The target was the RNA polymerase sigma factor 70 region 4 type 2 domain-containing protein from Streptosporangium carneum.

Target sequence: MRDAFLALADDEPPHVVLFLLRNGIGWQDAHDAAQEAFAEAWRLLDRTPERWQEVADKRAWIRAVALRAARRPPGQARRQPLADATDELPERPVPCGDPAELTVLTMDVLAALRALPPRQRQAMAFHRDGVPHEEIACHLGCTIRQVSNLIRQARAALRVSLADYISREEDRR

Starting minibinder: MRQILLHVLIPDVYNPGPEPSPLENYLIGLIRGDPEEALRRFAEQSGMTEEEAREFIRRLERR

This is the structural model for those sequences.
């Protein structure tokens, strides 16, 4: 029981961060939300382990909790008004790399992801993480066919919105 | 970094497949906070020396 959770908590957080980035969540917010999601899972395991054991897909559960945490306006915290961009780049990187450049350089990509309808980007992100369409349909409250359509629509929209970047990369070989 | 993020965050446009690409694994390593291991794995998965991988990443990050 705890051994399985500890293995998950050791290996999975960076993948949850990546999932949140694919949902248009910025670097620091994604790290914070992933941490909060694992804290929620630990609290559930600690207080009502039977309910944690009943969670059929713990990886999907954690991602869903992380999405909610990432959208919740925090009472405090991590959401300092990024110096109103006055210091240009966001704060020093979290120990996980160089997020200052990630934040500045990713605005176009994050904006394209944020422009997608929520179900489209969520379906695509879950799909990329190997979640079966049946499970995606359950999380989104829709049919398996609708999941397939959402993913196709997301791909089409991103090809359009990022067409210049795709062309430019191909030309700059 | 934008090019890495384009390839990793929007894989269905650049790298349509369920398996993680070497660049996706590299970003995971950066997120985990172990950039030297991330580079080593990227080099191994890409058939490069670590020096070649470092140069490739540097070029990609510039454009």
């Amino acid at each position: 029981m705890r051994d399985a959770f500890l293995a998950l908590a050791d290996d999975e957080p960076p993948h949850v961060v990546l999932f949140l980035l694919r949902n248009g969540i910025g670097w620091q917010d994604a790290h914070d939300a992933a941490q909060e999601a694992f804290a929620e899972a630990w609290r559930l395991l600690d207080r009502t382990p039977e309910r944690w054991q009943e969670v059929a897909d713990k990886r999907a559960w954690i991602r869903a909790v992380a999405l909610r945490a990432a959208r919740r306006p925090p009472g405090q915290a991590r959401r300092q008004p990024l110096a109103d961009a006055t210091d240009e780049l966001p704060e020093r990187p979290v120990p996980c790399g160089d997020p200052a450049e990630l934040t500045v350089l990713t605005m176009d990509v994050l904006a394209a992801l944020r422009a997608l309808p929520p179900r489209q980007r969520q379906a695509m992100a879950f799909h990329r993480d190997g979640v079966p369409h049946e499970e995606i349909a359950c999380h989104l409250g829709c049919t398996i066919r609708q999941v397939s359509n959402l993913i196709r629509q997301a791909r089409a929209a991103l090809r359009v919105s990022l067409a210049d970047y795709i062309s430019r990369e191909e030309d700059r070989r | 970094m934008r090019q890495i993020l384009l390839h990793v965050l929007i894989p269905d446009v650049y790298n349509p497949g369920p398996e993680p690409s070497p660049l996706e694994n590299y970003l995971i390593g950066l997120i985990r906070g172990d950039p030297e291991e991330a580079l080593r794995r990227f080099a191994e998965q890409s058939g490069m020396t670590e020096e070649e991988a470092r140069e490739f990443i540097r070029r990609l990050e510039r454009r």

All structures and effects on binding described here were computed, and none was tested in an experiment.

Round 1 made the substitution G33S at a binder loop glycine that had no consistent contact with the target. It was predicted to weaken binding greatly, and the variant could not be placed on the target with confidence. Contacts did not explain this, though glycine may have allowed a backbone turn that serine adopts poorly.

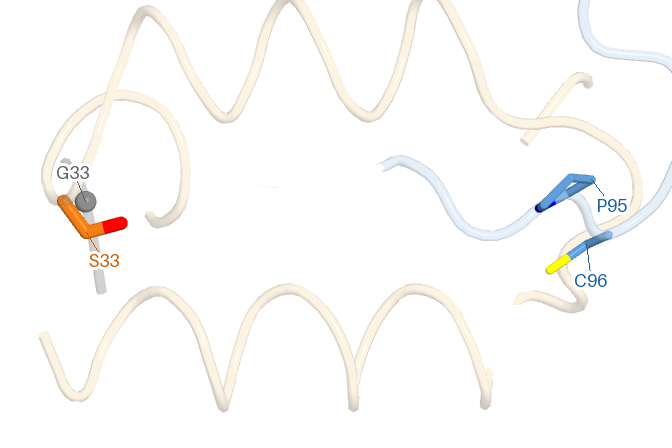
G33S with target P95 and C96, showing the old residue in gray, the new one in orange and the target's residues in blue. Only one of the repeated predictions is pictured each time, with dashes for its possible hydrogen bonds; the text goes by what most predictions agree on, which may be fewer bonds.

Round 2 tried L5R in the binder's first helix, where the leucine rested against target L102 and T106. The variant was inferior to the starting design by the score. The arginine found no lasting partner, the binder shifted, and its V8 lost contact with target L18 and R22. A charged side chain probably suited this largely nonpolar patch poorly.

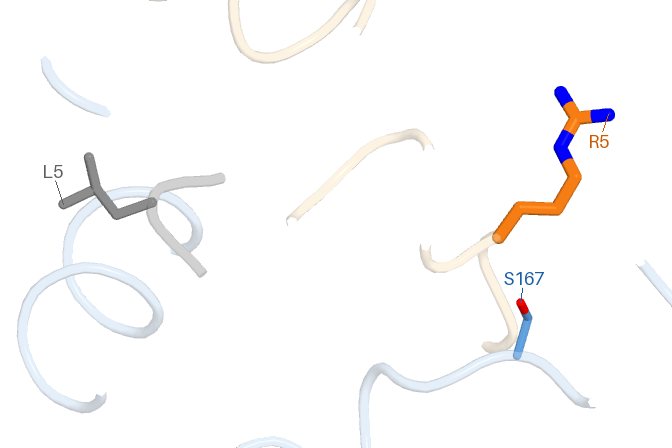
L5R with target S167, the old binder laid onto the new pose.

In round 3, V13A shortened a first-helix valine that lay against target I166. The substitution was predicted to be harmless, but brought no gain and was not kept. Alanine leaned on target R159 instead, perhaps trading one modest contact for another.

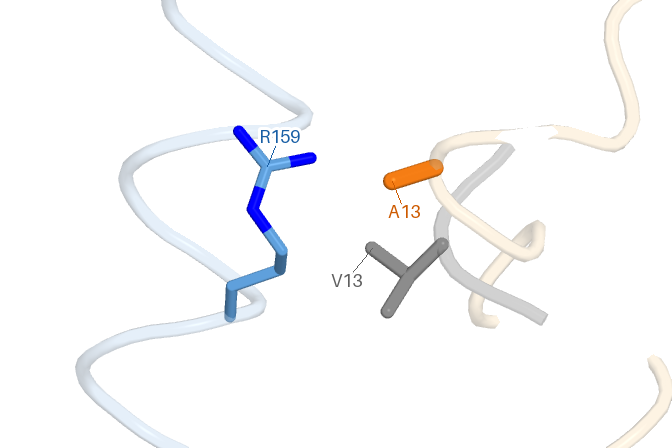
V13A with target R159, the old binder laid onto the new pose.

Round 4 combined Q3E, L9A and L27V. Binder L9 nestled among target L21, R22, V109 and L113, while Q3 only grazed target E169 and L27, in the second helix, brushed target L18. Together they were predicted to weaken binding. The binder moved, and A9 kept only the contact with target L113. Lost nonpolar packing was a plausible cause, although L9A was not tested alone.

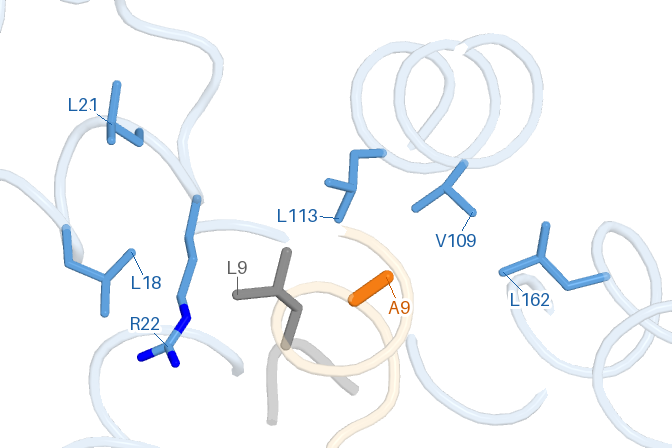
L9A with target L18, L21, R22, V109, L113 and L162.

Round 5 returned to the valine beside target I166 with V13T. Predicted binding was essentially unchanged, and the starting design remained the current lead. Threonine just reached target R155 and R159. With both alanine and a polar residue tolerated, this valine seemed to contribute little.

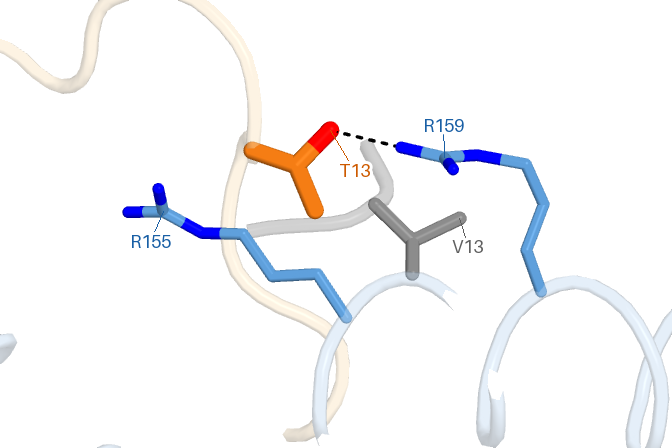
V13T with target R155 and R159, the old binder laid onto the new pose.

Round 6 brought H7F, L9F and D12S to the first helix. H7 had hydrogen bonded to target E169, L9 had occupied the patch around target L21 and V109, and D12 had formed a salt bridge with target R155. The set was predicted to be harmful, and no reliable arrangement of the complex emerged. Removing polar partners or crowding the leucine's site could each have been responsible.

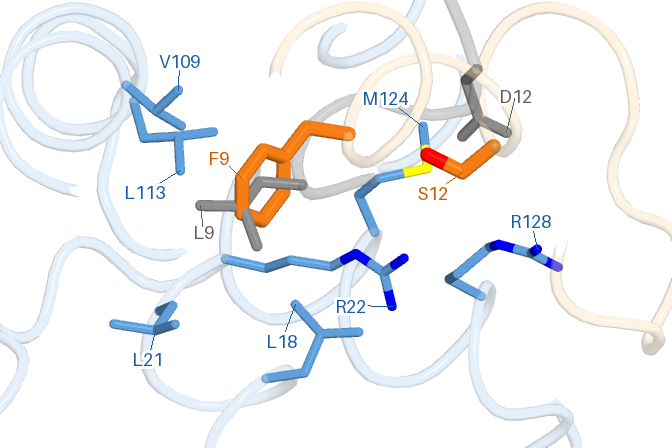
L9F and D12S with target residues including L21, R22, V109, L113 and R128.

Round 7 tested V8I, at a valine that touched target L18 and made a backbone hydrogen bond with target R22. By the score, the result was inferior. Isoleucine preserved both interactions, so the contacts offered no explanation.

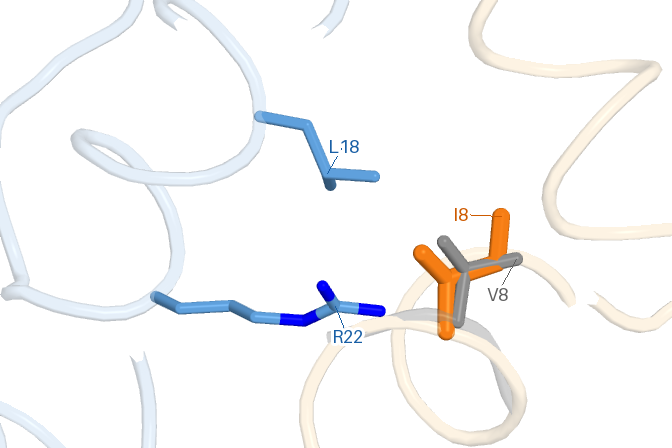
V8I with target L18 and R22.

Round 8 joined L6F, D12R and Y14W. Binder L6 sat against target V109 and Y165, D12 paired with target R155, and Y14 skimmed target Y165, I166 and E169. Binding was predicted to weaken, and the binder's position became uncertain. Placing a positive charge beside target R155 may have caused repulsion, but its effect could not be separated from those of the larger rings.

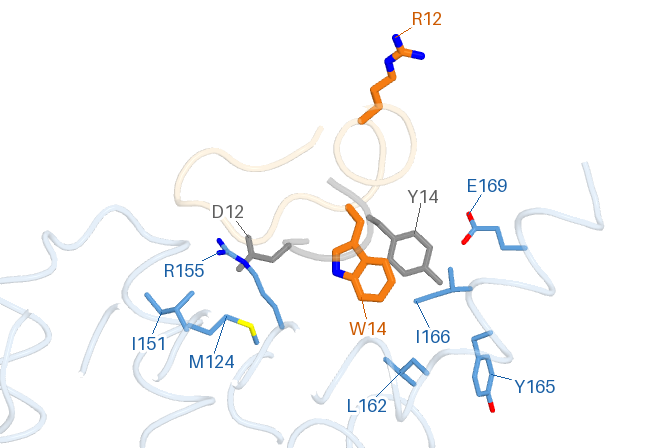
Y14W and D12R with target residues including R155, Y165, I166 and E169, the variant laid onto the earlier design's pose.

In round 9, Q3F replaced the first-helix glutamine that lightly touched target E169. This was predicted to strengthen binding, and the variant became the current lead. The phenylalanine had no persistent target contact, although binder N15 gained a backbone hydrogen bond with target R128. Any benefit was presumably indirect, perhaps through a subtle change in how the helix sat.

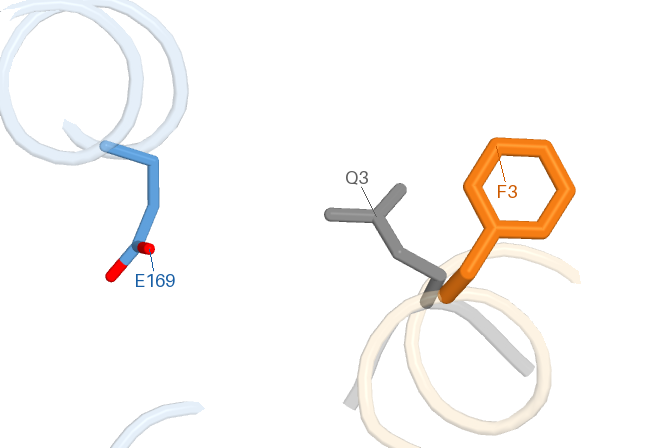
Q3F with target E169.

Round 10 added L9I, V13I and N25D to the Q3F design. There, L9 touched target L21, R22 and V109, V13 met target R159 and L162, and N25 in the second helix had no regular partner. The combination was inferior to the current lead by the score. I9 lost target R22, I13 contacted target L158, R159 and I166, and D25 remained unengaged. Isoleucine's branched shape may have fitted position 9 less well than leucine, though the accompanying substitutions left that uncertain.

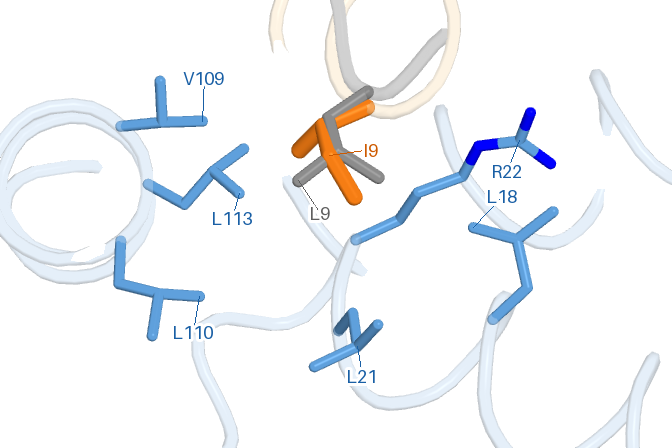
L9I with target L18, L21, R22, V109, L110 and L113.

Round 11 tested L6F by itself, at a leucine now lying against target V109, L162 and Y165. It was predicted to be neutral and was not carried forward. The ring kept target V109 and Y165 and exchanged L162 for D108. This site apparently had room for a larger nonpolar group, making L6F a less likely culprit in round 8.

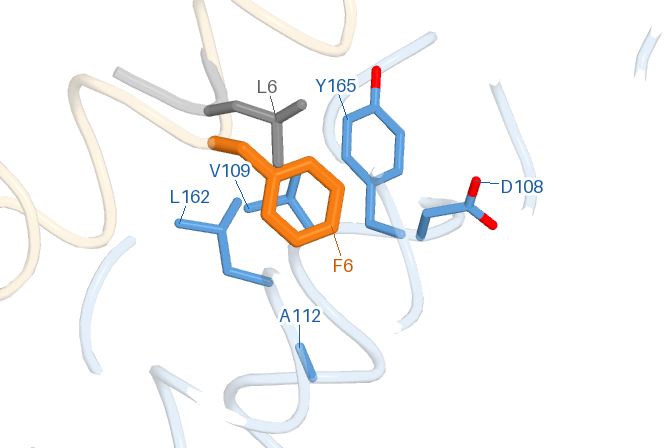
L6F with target D108, V109, A112, L162 and Y165.

Round 12 introduced L5K, where the leucine made only glancing contact with target L102, T106 and V109. The substitution was predicted to be very harmful. The binder shifted, lysine merely brushed target E169, and binder V8 again parted from target L18 and R22. As with arginine, a positive charge seemed to displace this part of the helix from its nonpolar surroundings.

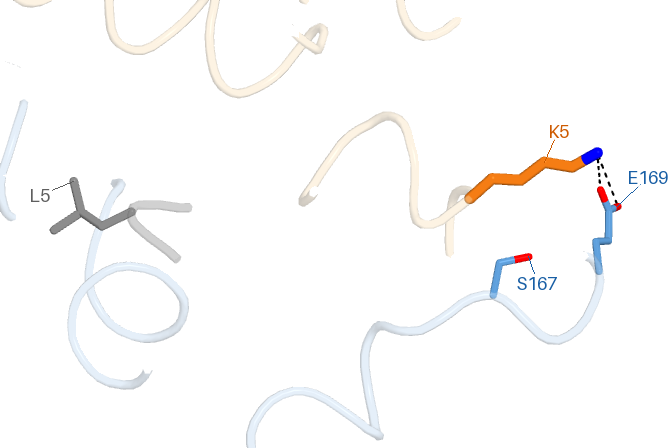
L5K with target S167 and E169, the old binder laid onto the new pose.

Round 13 combined P11H, V13I and P16D. In the first helix, P11 pressed against target R22 and R128 and V13 against target R159 and L162, while P16 in the following loop had no stable contact. The variant was far superior by the score and became the current lead, with Q3F retained.

The binder settled into a different position. D16 formed a salt bridge with target R155 and a hydrogen bond with target H127. I13 lay against target L158 and R159 and made a backbone hydrogen bond with R155. H11 had no steady partner, and binder D12 now paired with target R22 and R128, the arginines that P11 had touched. Acidic side chains plausibly suited this arginine-rich surface, and removing a proline may have relaxed the helix, but no single substitution could be credited.

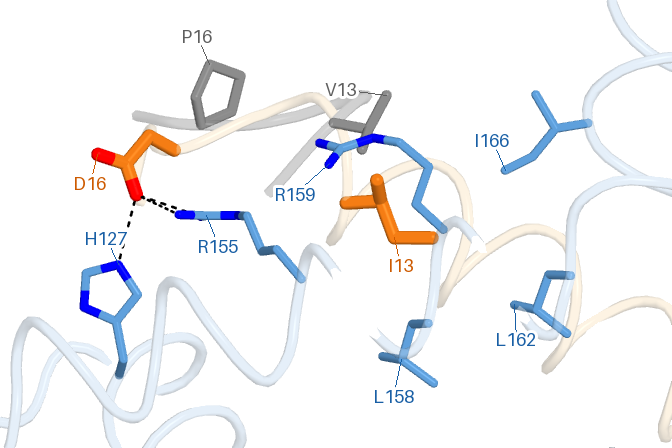
V13I and P16D with target H127, R155, L158, R159, L162 and I166.

Round 14 applied D12W to the aspartate now bridging target R22 and R128. It was predicted to weaken binding. Tryptophan spread across target R22, L113, M124, A125 and R128 and kept the backbone hydrogen bond with R155, but the salt bridges disappeared. Broader packing apparently did not make up for the lost charge pairing.

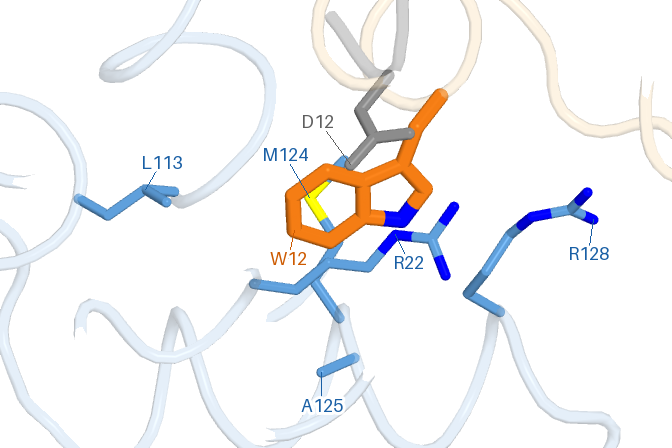
D12W with target R22, L113, M124, A125 and R128.

Round 15 tried D12E, Y14M and D16T. Binder D12 engaged target R22 and R128, Y14 grazed target R159 and I166, and D16 held target H127 and R155. A large weakening of binding was predicted. E12 retained the salt bridges and M14 stayed peripheral, whereas T16 lost its hold on the target. Losing the loop aspartate was the most visible explanation, though the other substitutions may have contributed.

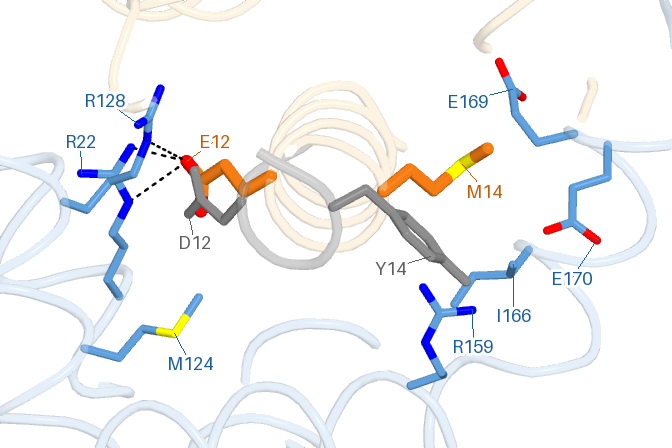
D12E and Y14M with target residues including R22, R128, R159, I166 and E170.

Round 16 combined L6E, D12E and L30I. L6 rested on target V109, L162 and Y165, D12 paired with target R22 and R128, and L30 in the second helix just reached target W27. The trio was predicted to be harmful. E6 kept target V109 and hydrogen bonded to Y165 but lost L162, E12 kept its salt bridges, and I30 had no steady contact. A charge in the nonpolar site of L6 was a likely cost. However, D12E appeared in both this round and the previous one, so its extra length could also have mattered.

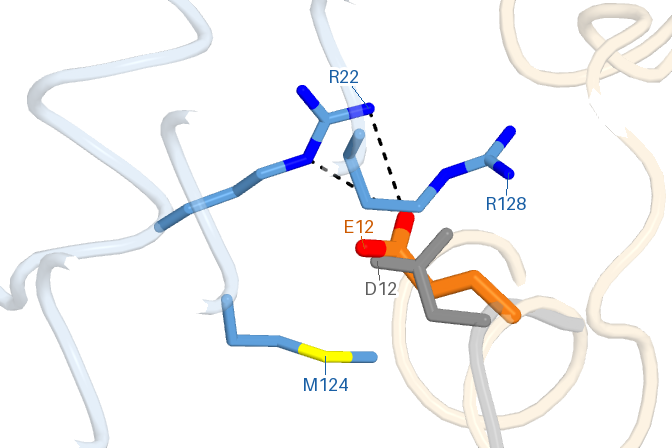
D12E with target R22, M124 and R128.

The best design overall came from round 13 and carried Q3F, P11H, V13I and P16D. It was far superior to the start by the score, and its interface was predicted with confidence.

Final sequence: MRFILLHVLIHDIYNDGPEPSPLENYLIGLIRGDPEEALRRFAEQSGMTEEEAREFIRRLERR

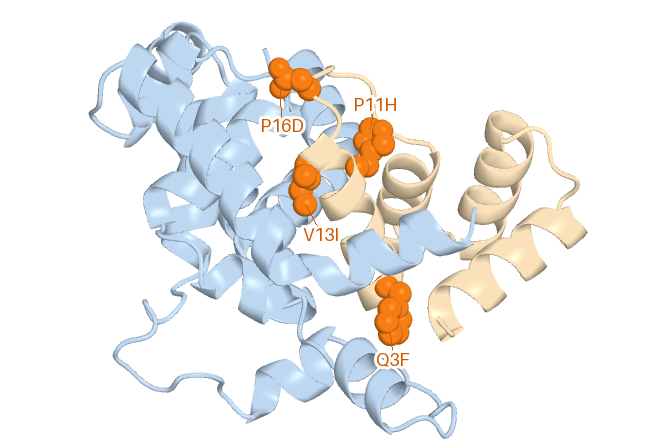
The whole final complex, with the target pale blue, the binder pale orange and side chains that differ from the start as orange spheres.

For this target, the predictions favored a nonpolar face on the binder's first helix: L5 against target L21 and V109, L6 against V109, L162 and Y165, L9 against L113 and L162, I10 against I166, and I13 against L158 and R159. Position 6 tolerated phenylalanine, position 13 accepted small residues in the starting design, and the favored phenylalanine at position 3 ultimately met target L105. In the second helix, binder I28 and I31 covered the patch around target P14 and L18, and E24 paired with target R22 and R128, although these positions were never varied.

Beside that nonpolar face, the predictions favored aspartates at binder position 12, facing target R22 and R128, and probably at 16, facing target H127 and R155. They argued against a positive charge at position 5, isoleucine at 8, tryptophan at 12 and serine in place of G33. Less directly, the combined substitutions also cautioned against a negative charge at position 6 and against replacing L9.